A minibinder against a thioesterase domain from Myxococcota

The target was a thioesterase domain-containing protein from Myxococcota, possibly represented by a single domain. Its site combined a strand available for backbone pairing with a neighboring helical surface.

Target sequence: MPLGMPFRSIQHVYFDDLDALNILHNVRYLLFSERARGELFNALGFRWEDDLATNPDKYHVVAEHQIRYLAPVRGEGELTVEIEPVHLGTSSAILSARVKSMHGDVVHAEGTTRLVRLDPTTNKPCSWSDRFRNAFGPLVRKKA

Starting binder, 65 residues: SPYKKIRVEDGEAEVTFYDENGREVVRIVVRKENGQLEVTAVVARPISLEELAEAIEFAESLAER

In silico complex, binder last:
């Protein structure tokens, strides 16, 4: 059963996400992207709640984060976070993210996150499992 | 982490954070072009999402000056 791309997550902006000018703190985009990524992984069957025996690929870190802030978000409300796999390496994966207004007419931010799977005994990069590769790989966006 | 190196030039701030042993943890470059910020954070050693967010926010504050 194919999962549609880009993956869409609805995120809520609450009072404490806003600065004194009623504008979303820039760093909250990082948190929204992380939550959306967690939702994607859950939808693929890679749950954070599972232990390492069941989901060994959960043991990964953010190795790189890039974001450009395009238009401010003002006030409380909902946003759409669109994420899409764009690269899968042996021990790494890259996802793009776009944070959009609820109806998609404004792009508030866009960026990428690089993940690296680690061996929990050595903390060095190691290969994604075959299960992860088979689930994530087909979703990787083809180059234009 | 309290140890860092800072370089600020017109519209660009680079902050490198180090651990207690002097090892690089994260390097953040914030560039301001046409009124928009672009952030790149390269993580060399484990850092929590909260710590990464705080580091980015600090670097952004320097680029806004």
């Amino acid at each position: 059963m194919p999962l549609g791309m880009p993956f869409r997550s609805i995120q809520h902006v609450y009072f404490d996400d806003l600065d004194a000018l009623n504008i979303l703190h820039n760093v909250r985009y990082l948190l929204f992207s992380e939550r959306a990524r967690g939702e994607l992984f859950n939808a693929l069957g890679f749950r954070w709640e599972d232990d390492l025996a069941t989901n060994p690929d959960k043991y990964h870190v953010v190795a790189e984060h890039q974001i450009r802030y395009l238009a401010p978000v003002r006030g409380e409300g909902e946003l759409t976070v669109e994420i899409e796999p764009v690269h899968l390496g042996t021990s790494s994966a890259i996802l793009s993210a776009r944070v959009k207004s609820m109806h998609g007419d404004v792009v508030h931010a866009e960026g990428t996150t690089r993940l690296v799977r680690l061996d929990p005994t050595t903390n060095k990069p190691c290969s994604w499992s075959d299960r992860f590769r088979n689930a994530f790989g087909p979703l990787v966006r083809k180059k234009a | 982490s309290p140890y860092k190196k800072i370089r600020v030039e017109d519209g660009e701030a680079e902050v490198t954070f180090y651990d207690e042993n002097g090892r690089e943890v994260v390097r953040i470059v914030v560039r301001k072009e046409n009124g928009q910020l672009e952030v790149t954070a390269v993580v060399a050693r484990p850092i929590s999402l909260e710590e990464l967010a705080e580091a980015i926010e600090f670097a952004e504050s320097l680029a806004e000056r």

Every structure and every effect on binding described here came from computation rather than experiment.

The binder's fourth strand paired with the target through backbone hydrogen bonds, joining L37, V39, A41 and V43 to target Y69, I67, H65 and A63, respectively. Its helix lay against target V27, L30, L31 and E34 and reached target Y69. Each candidate was made from the best design so far, the incumbent, and compared with it. Residues below belong to the binder unless assigned to the target.

The first candidate combined E38M and V42I on the pairing strand, and the predicted effect on binding was essentially nil. M38 still lay against target R68 but gave up the glutamate's salt bridge to it and hydrogen bond to target Q66. E33 formed a new salt bridge with that arginine, perhaps compensating. I42, like valine, rested on target E64. The starting design stayed.

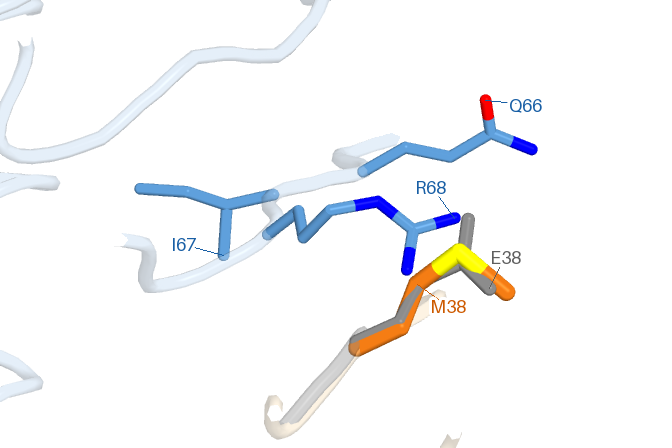
E38M is shown near target Q66, I67 and R68, with the old side chain gray, the new one orange and target residues blue. Dashes in these pictures mark polar contacts in a single prediction; the text counts only contacts that most of the models share.

Modeling suggested that L52V with E60H, both on the helix, greatly loosened binding. L52 had touched target L30, while E60 had leaned on target Y69 and hydrogen bonded to it. The candidate could not be placed reliably on the target, and neither substitution could be blamed separately.

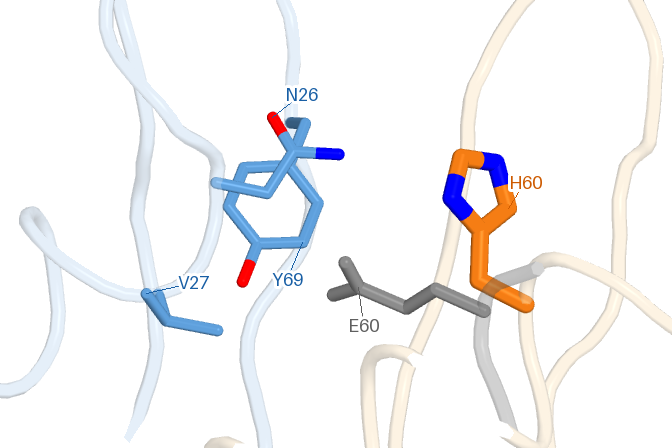
E60H is shown with target N26, V27 and Y69.

The helix variant E57S performed worse than the incumbent in the prediction. Glutamate had rested against target V27, which serine scarcely reached. The longer side chain's methylene groups probably supplied useful nonpolar cover, and a new hydrogen bond from E60 to target N26 did not make up the difference.

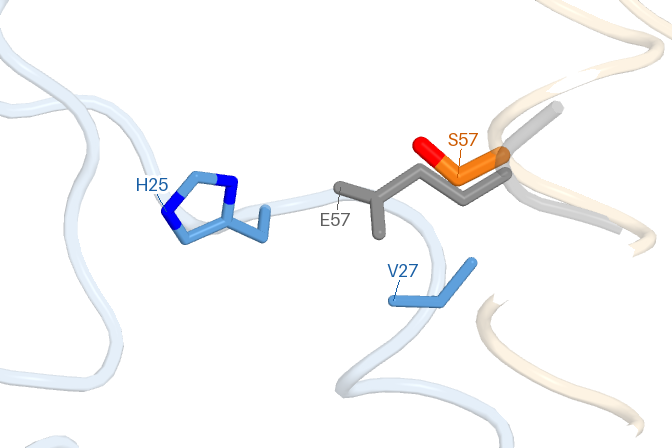
E57S is shown with target H25 and V27.

Next came V43W on the strand with E60I on the helix, a pair predicted to hurt binding severely. No dependable complex emerged. Tryptophan may have been too bulky where valine met target A63, and isoleucine could not reproduce the side-chain hydrogen bond to target Y69.

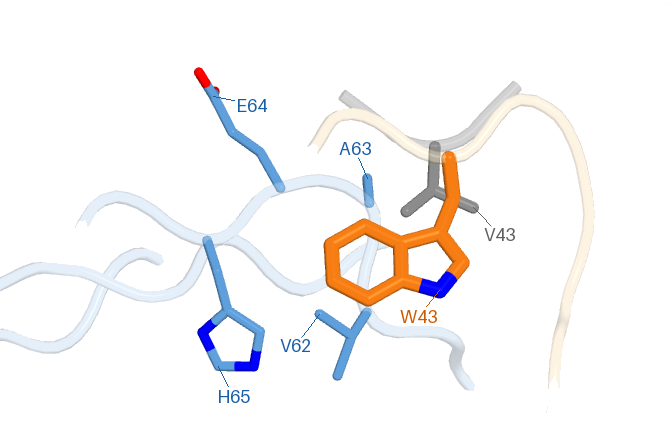
V43W is shown beside target V62 through H65.

With the strand substitutions E38S and V43I, predicted affinity improved. S38 kept contact with target R68, without the salt bridge or the hydrogen bond to target Q66. I43 preserved the backbone bond and packing at target A63 and also reached target V62, plausibly through its extra carbon. On the helix, A53 met target V27 and E60 bonded to target N26, while L49 and L52 left target L30. Neither substitution was tested alone, and both entered the new incumbent.

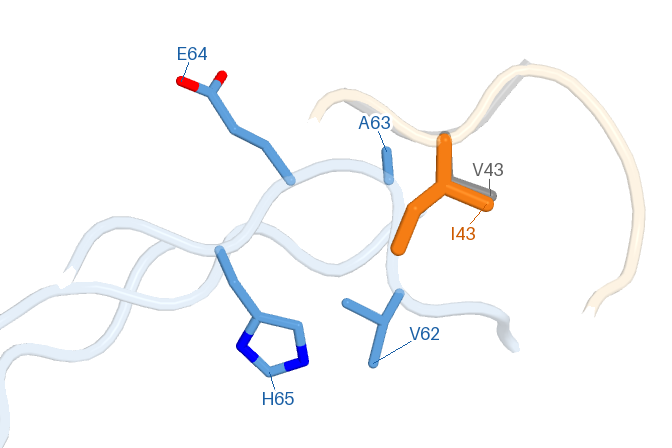
V43I is shown beside target V62 through H65.

The computed verdict on V39P with I43L was a large loss, with no trustworthy bound arrangement. V39 had paired with target I67 and packed against it and target Y69. Proline lacks an amide hydrogen and probably disrupted that strand pairing, although leucine may also have fitted poorly against target V62 and A63.

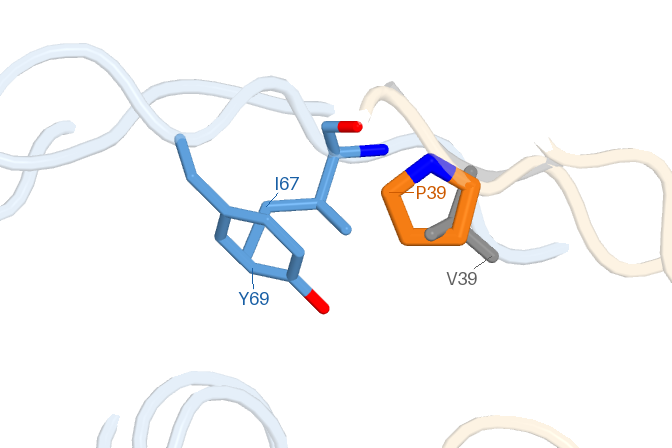
V39P, laid onto the earlier design's pose, is shown with target I67 and Y69.

The modeled complex suggested that V42N with E60Q weakened binding sharply. N42 maintained the strand's contact with target E64, but Q60 only grazed target N26 and Y69, to which glutamate had hydrogen bonded. I56 and E57 also lost their packing on target V27, hinting at a less well seated helix.

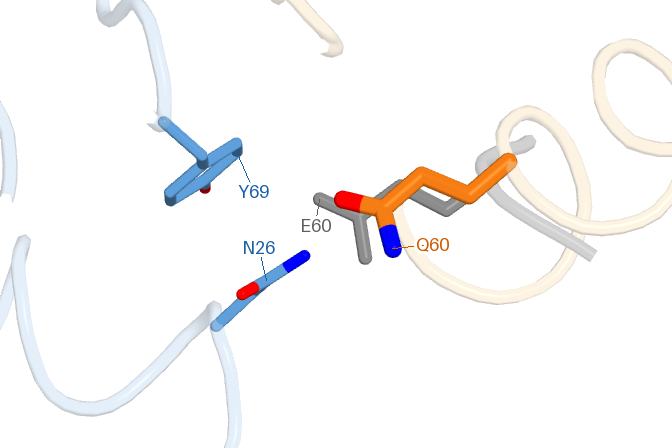
E60Q is shown with target N26 and Y69.

The candidate carrying L52H and A53R fared far worse than the incumbent computationally, and its placement was uncertain. L52 had only brushed target H65, and A53 had sat against target V27. Bulky polar groups on this helix face may have suited the largely nonpolar surface opposite poorly.

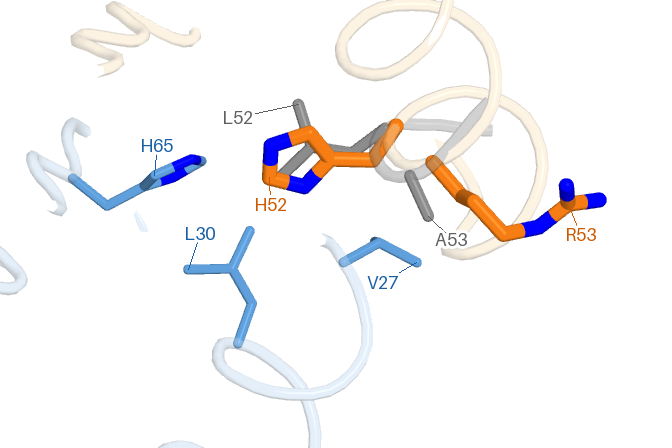
L52H and A53R are shown with target V27, L30 and H65.

Then came L49G, which was predicted to leave binding about the same. Leucine had packed against target L31 and E34, whereas glycine made no lasting contact. These contacts near the start of the helix apparently contributed little. The incumbent was retained.

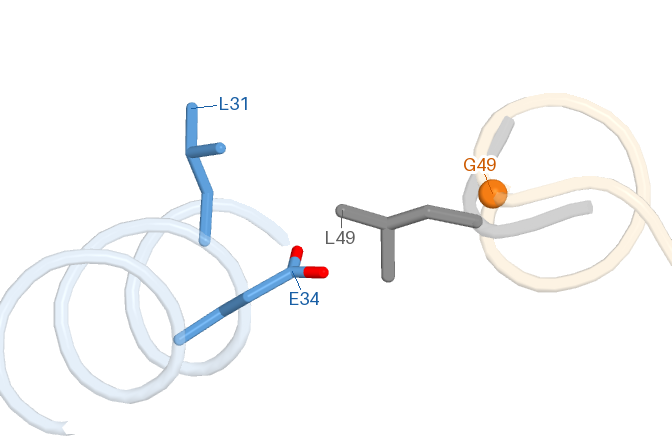
L49G is shown with target L31 and E34.

With T40Y on the strand, predicted affinity worsened greatly. Tyrosine kept threonine's contacts with target E64 and Q66 and added a hydrogen bond to the former, while L49 and L52 regained target L30. However, V42 lost target E64, and E60 lost its bond to target N26. The ring may have shifted the fit, but these contacts did not clearly explain so large a drop.

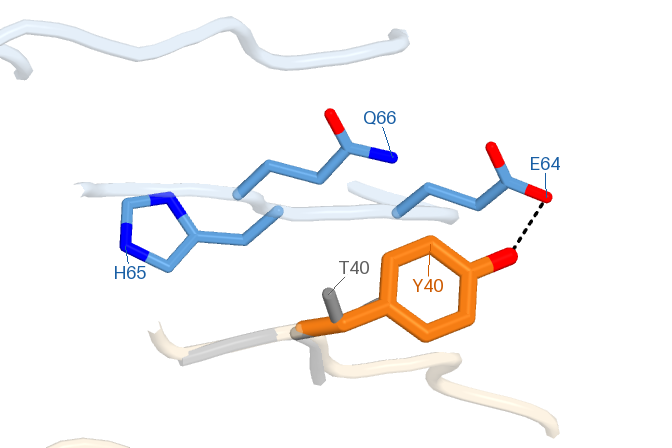
T40Y is shown with target E64, H65 and Q66.

For L37H with V39S, the binding prediction was a heavy loss. Both backbone pairings survived, and H37 still lay against target Y69, but serine lacked valine's packing on target I67 and Y69. Q36 lost target L70, and E60 lost its bond to target N26 and its packing on target Y69, although L49 and L52 regained target L30. Strand pairing seemed to need the support of nonpolar side chains.

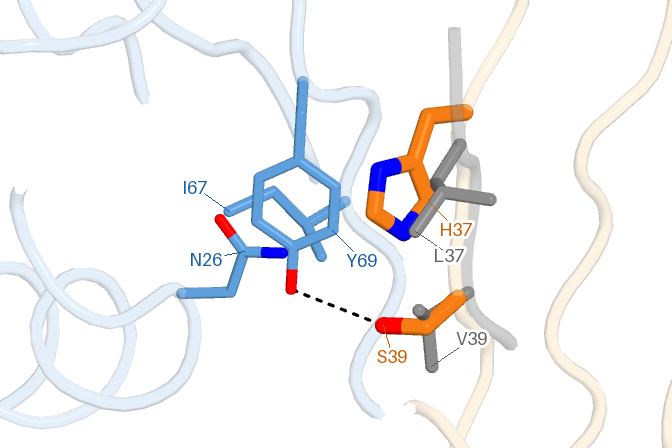
V39S and L37H are shown with target N26, I67 and Y69.

Modeling indicated that A41Y loosened binding drastically, leaving no credible docked structure. Alanine had formed a backbone hydrogen bond with target H65 midway along the paired strands. There was probably too little room there for an aromatic ring.

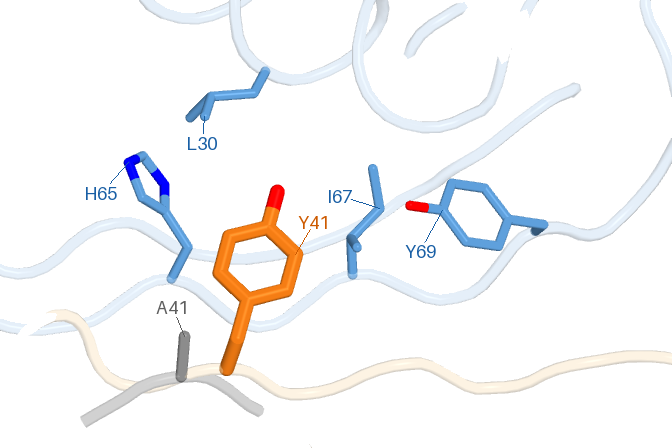
A41Y is shown with target L30, H65, I67 and Y69.

The E50D variant performed on par with the incumbent in the model and was not kept. Neither acid at this helix position touched the target consistently. L49 and L52 regained target L30 without evident benefit.

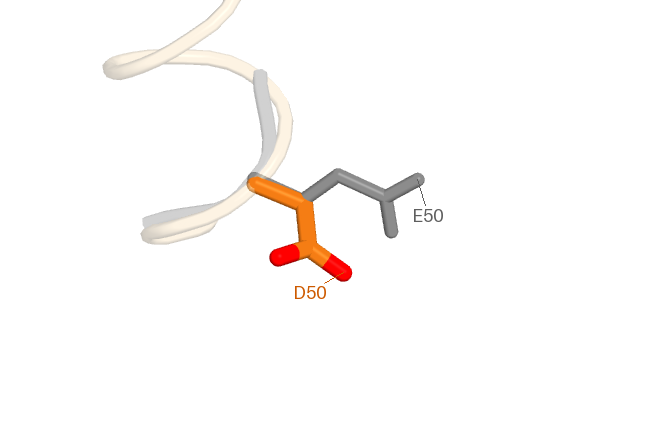
E50D is shown with no target residue near enough to draw.

The next substitution, E60Y, was predicted to hurt binding badly, and no reliable complex was obtained. Glutamate had hydrogen bonded to target N26 and Y69 and packed on the latter. This single change showed that the helix position was sensitive in itself, perhaps because it required glutamate's particular shape and charge.

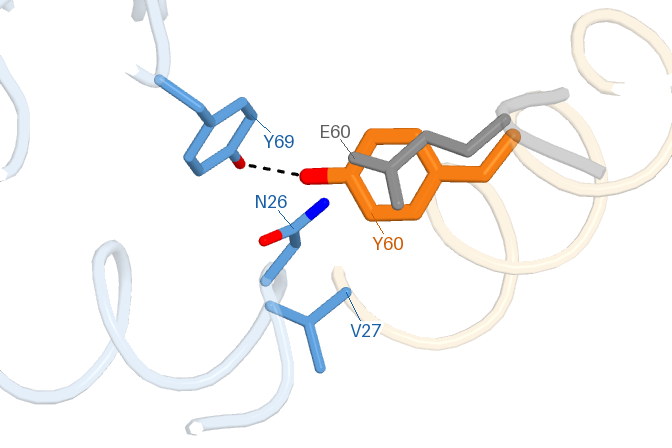
E60Y is shown with target N26, V27 and Y69.

With V42H on the strand, predicted affinity was maintained. Histidine preserved the packing on target E64 and added a hydrogen bond to it, possibly worth little in competition with water. Valine stayed.

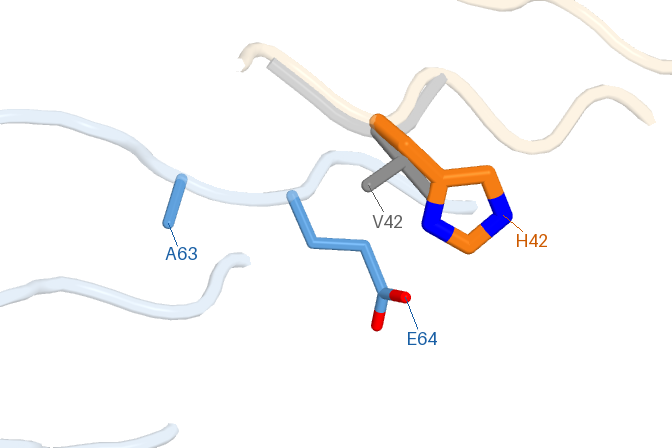
V42H is shown with target A63 and E64.

The computed verdict on A53M was a gain. Like alanine, methionine packed on target V27, and its longer, flexible side chain presumably covered that nonpolar residue more fully from the helix. The gain came even though E60 lost its hydrogen bond to target N26. This candidate became the incumbent.

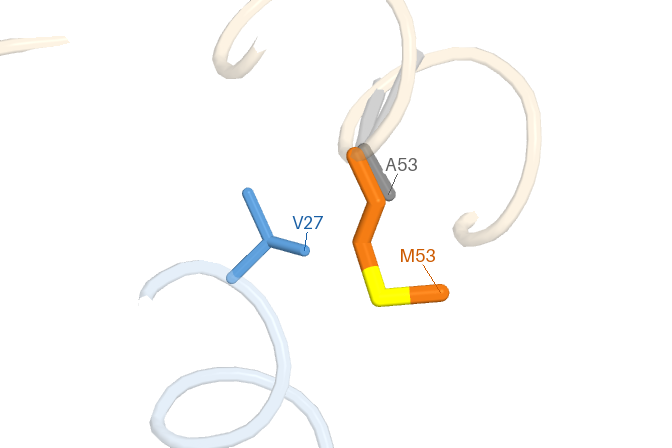
A53M is shown with target V27.

The modeled complex suggested that I56M left binding largely unchanged. This helix position switched its contact from target V27 to target L30, which L52 also regained, while E57 lost target V27. The exchange appeared roughly even, and isoleucine was retained.

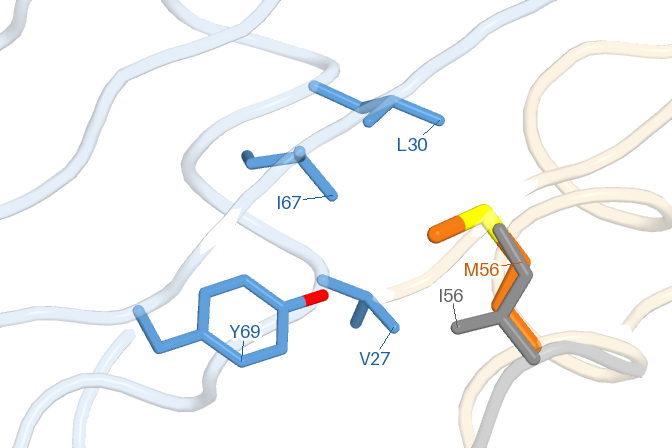
I56M is shown with target V27, L30, I67 and Y69.

The strand variant Q36I was predicted to perform about as well as the incumbent and was not adopted. Isoleucine kept the packing on target L70 but lost glutamine's hydrogen bond to that residue's backbone, suggesting that the bond was dispensable.

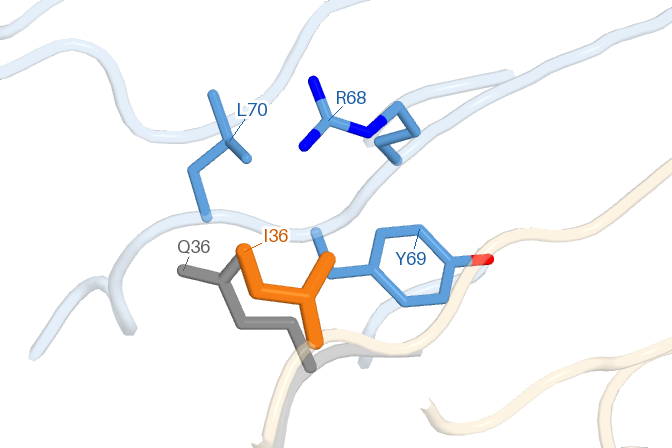
Q36I is shown with target R68, Y69 and L70.

The best design overall carried E38S, V43I and A53M. It was predicted to bind far better than the starting design, and its interface was modeled with confidence.

Final sequence: SPYKKIRVEDGEAEVTFYDENGREVVRIVVRKENGQLSVTAVIARPISLEELMEAIEFAESLAER

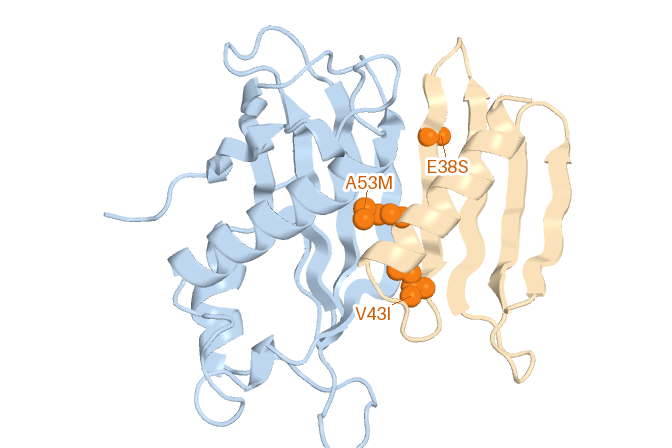
The whole final complex is shown with the target pale blue, the binder pale orange and side chains that differ from the start as orange spheres.

The predictions favored a binder strand paired along target A63 to Y69 and supported by modest nonpolar side chains: L37 and V39 at the target's Y69 end, a small A41 in the middle, and I43 against target V62 and A63. The evidence for positions 37, 39 and 43 came only from paired substitutions, with I43 succeeding alongside S38. On the helix, the predictions favored M53 and the long side chain of E57 against target V27, and glutamate at position 60 against target Y69. Positions 36, 38, 42, 49, 50 and 56 each tolerated some change, and extra hydrogen bonds were no guarantee of improvement. The predictions argued against tyrosine at positions 40, 41 or 60 and serine at 57 and, less conclusively, against proline or serine at 39, tryptophan at 43, and bulky polar residues at 52 and 53.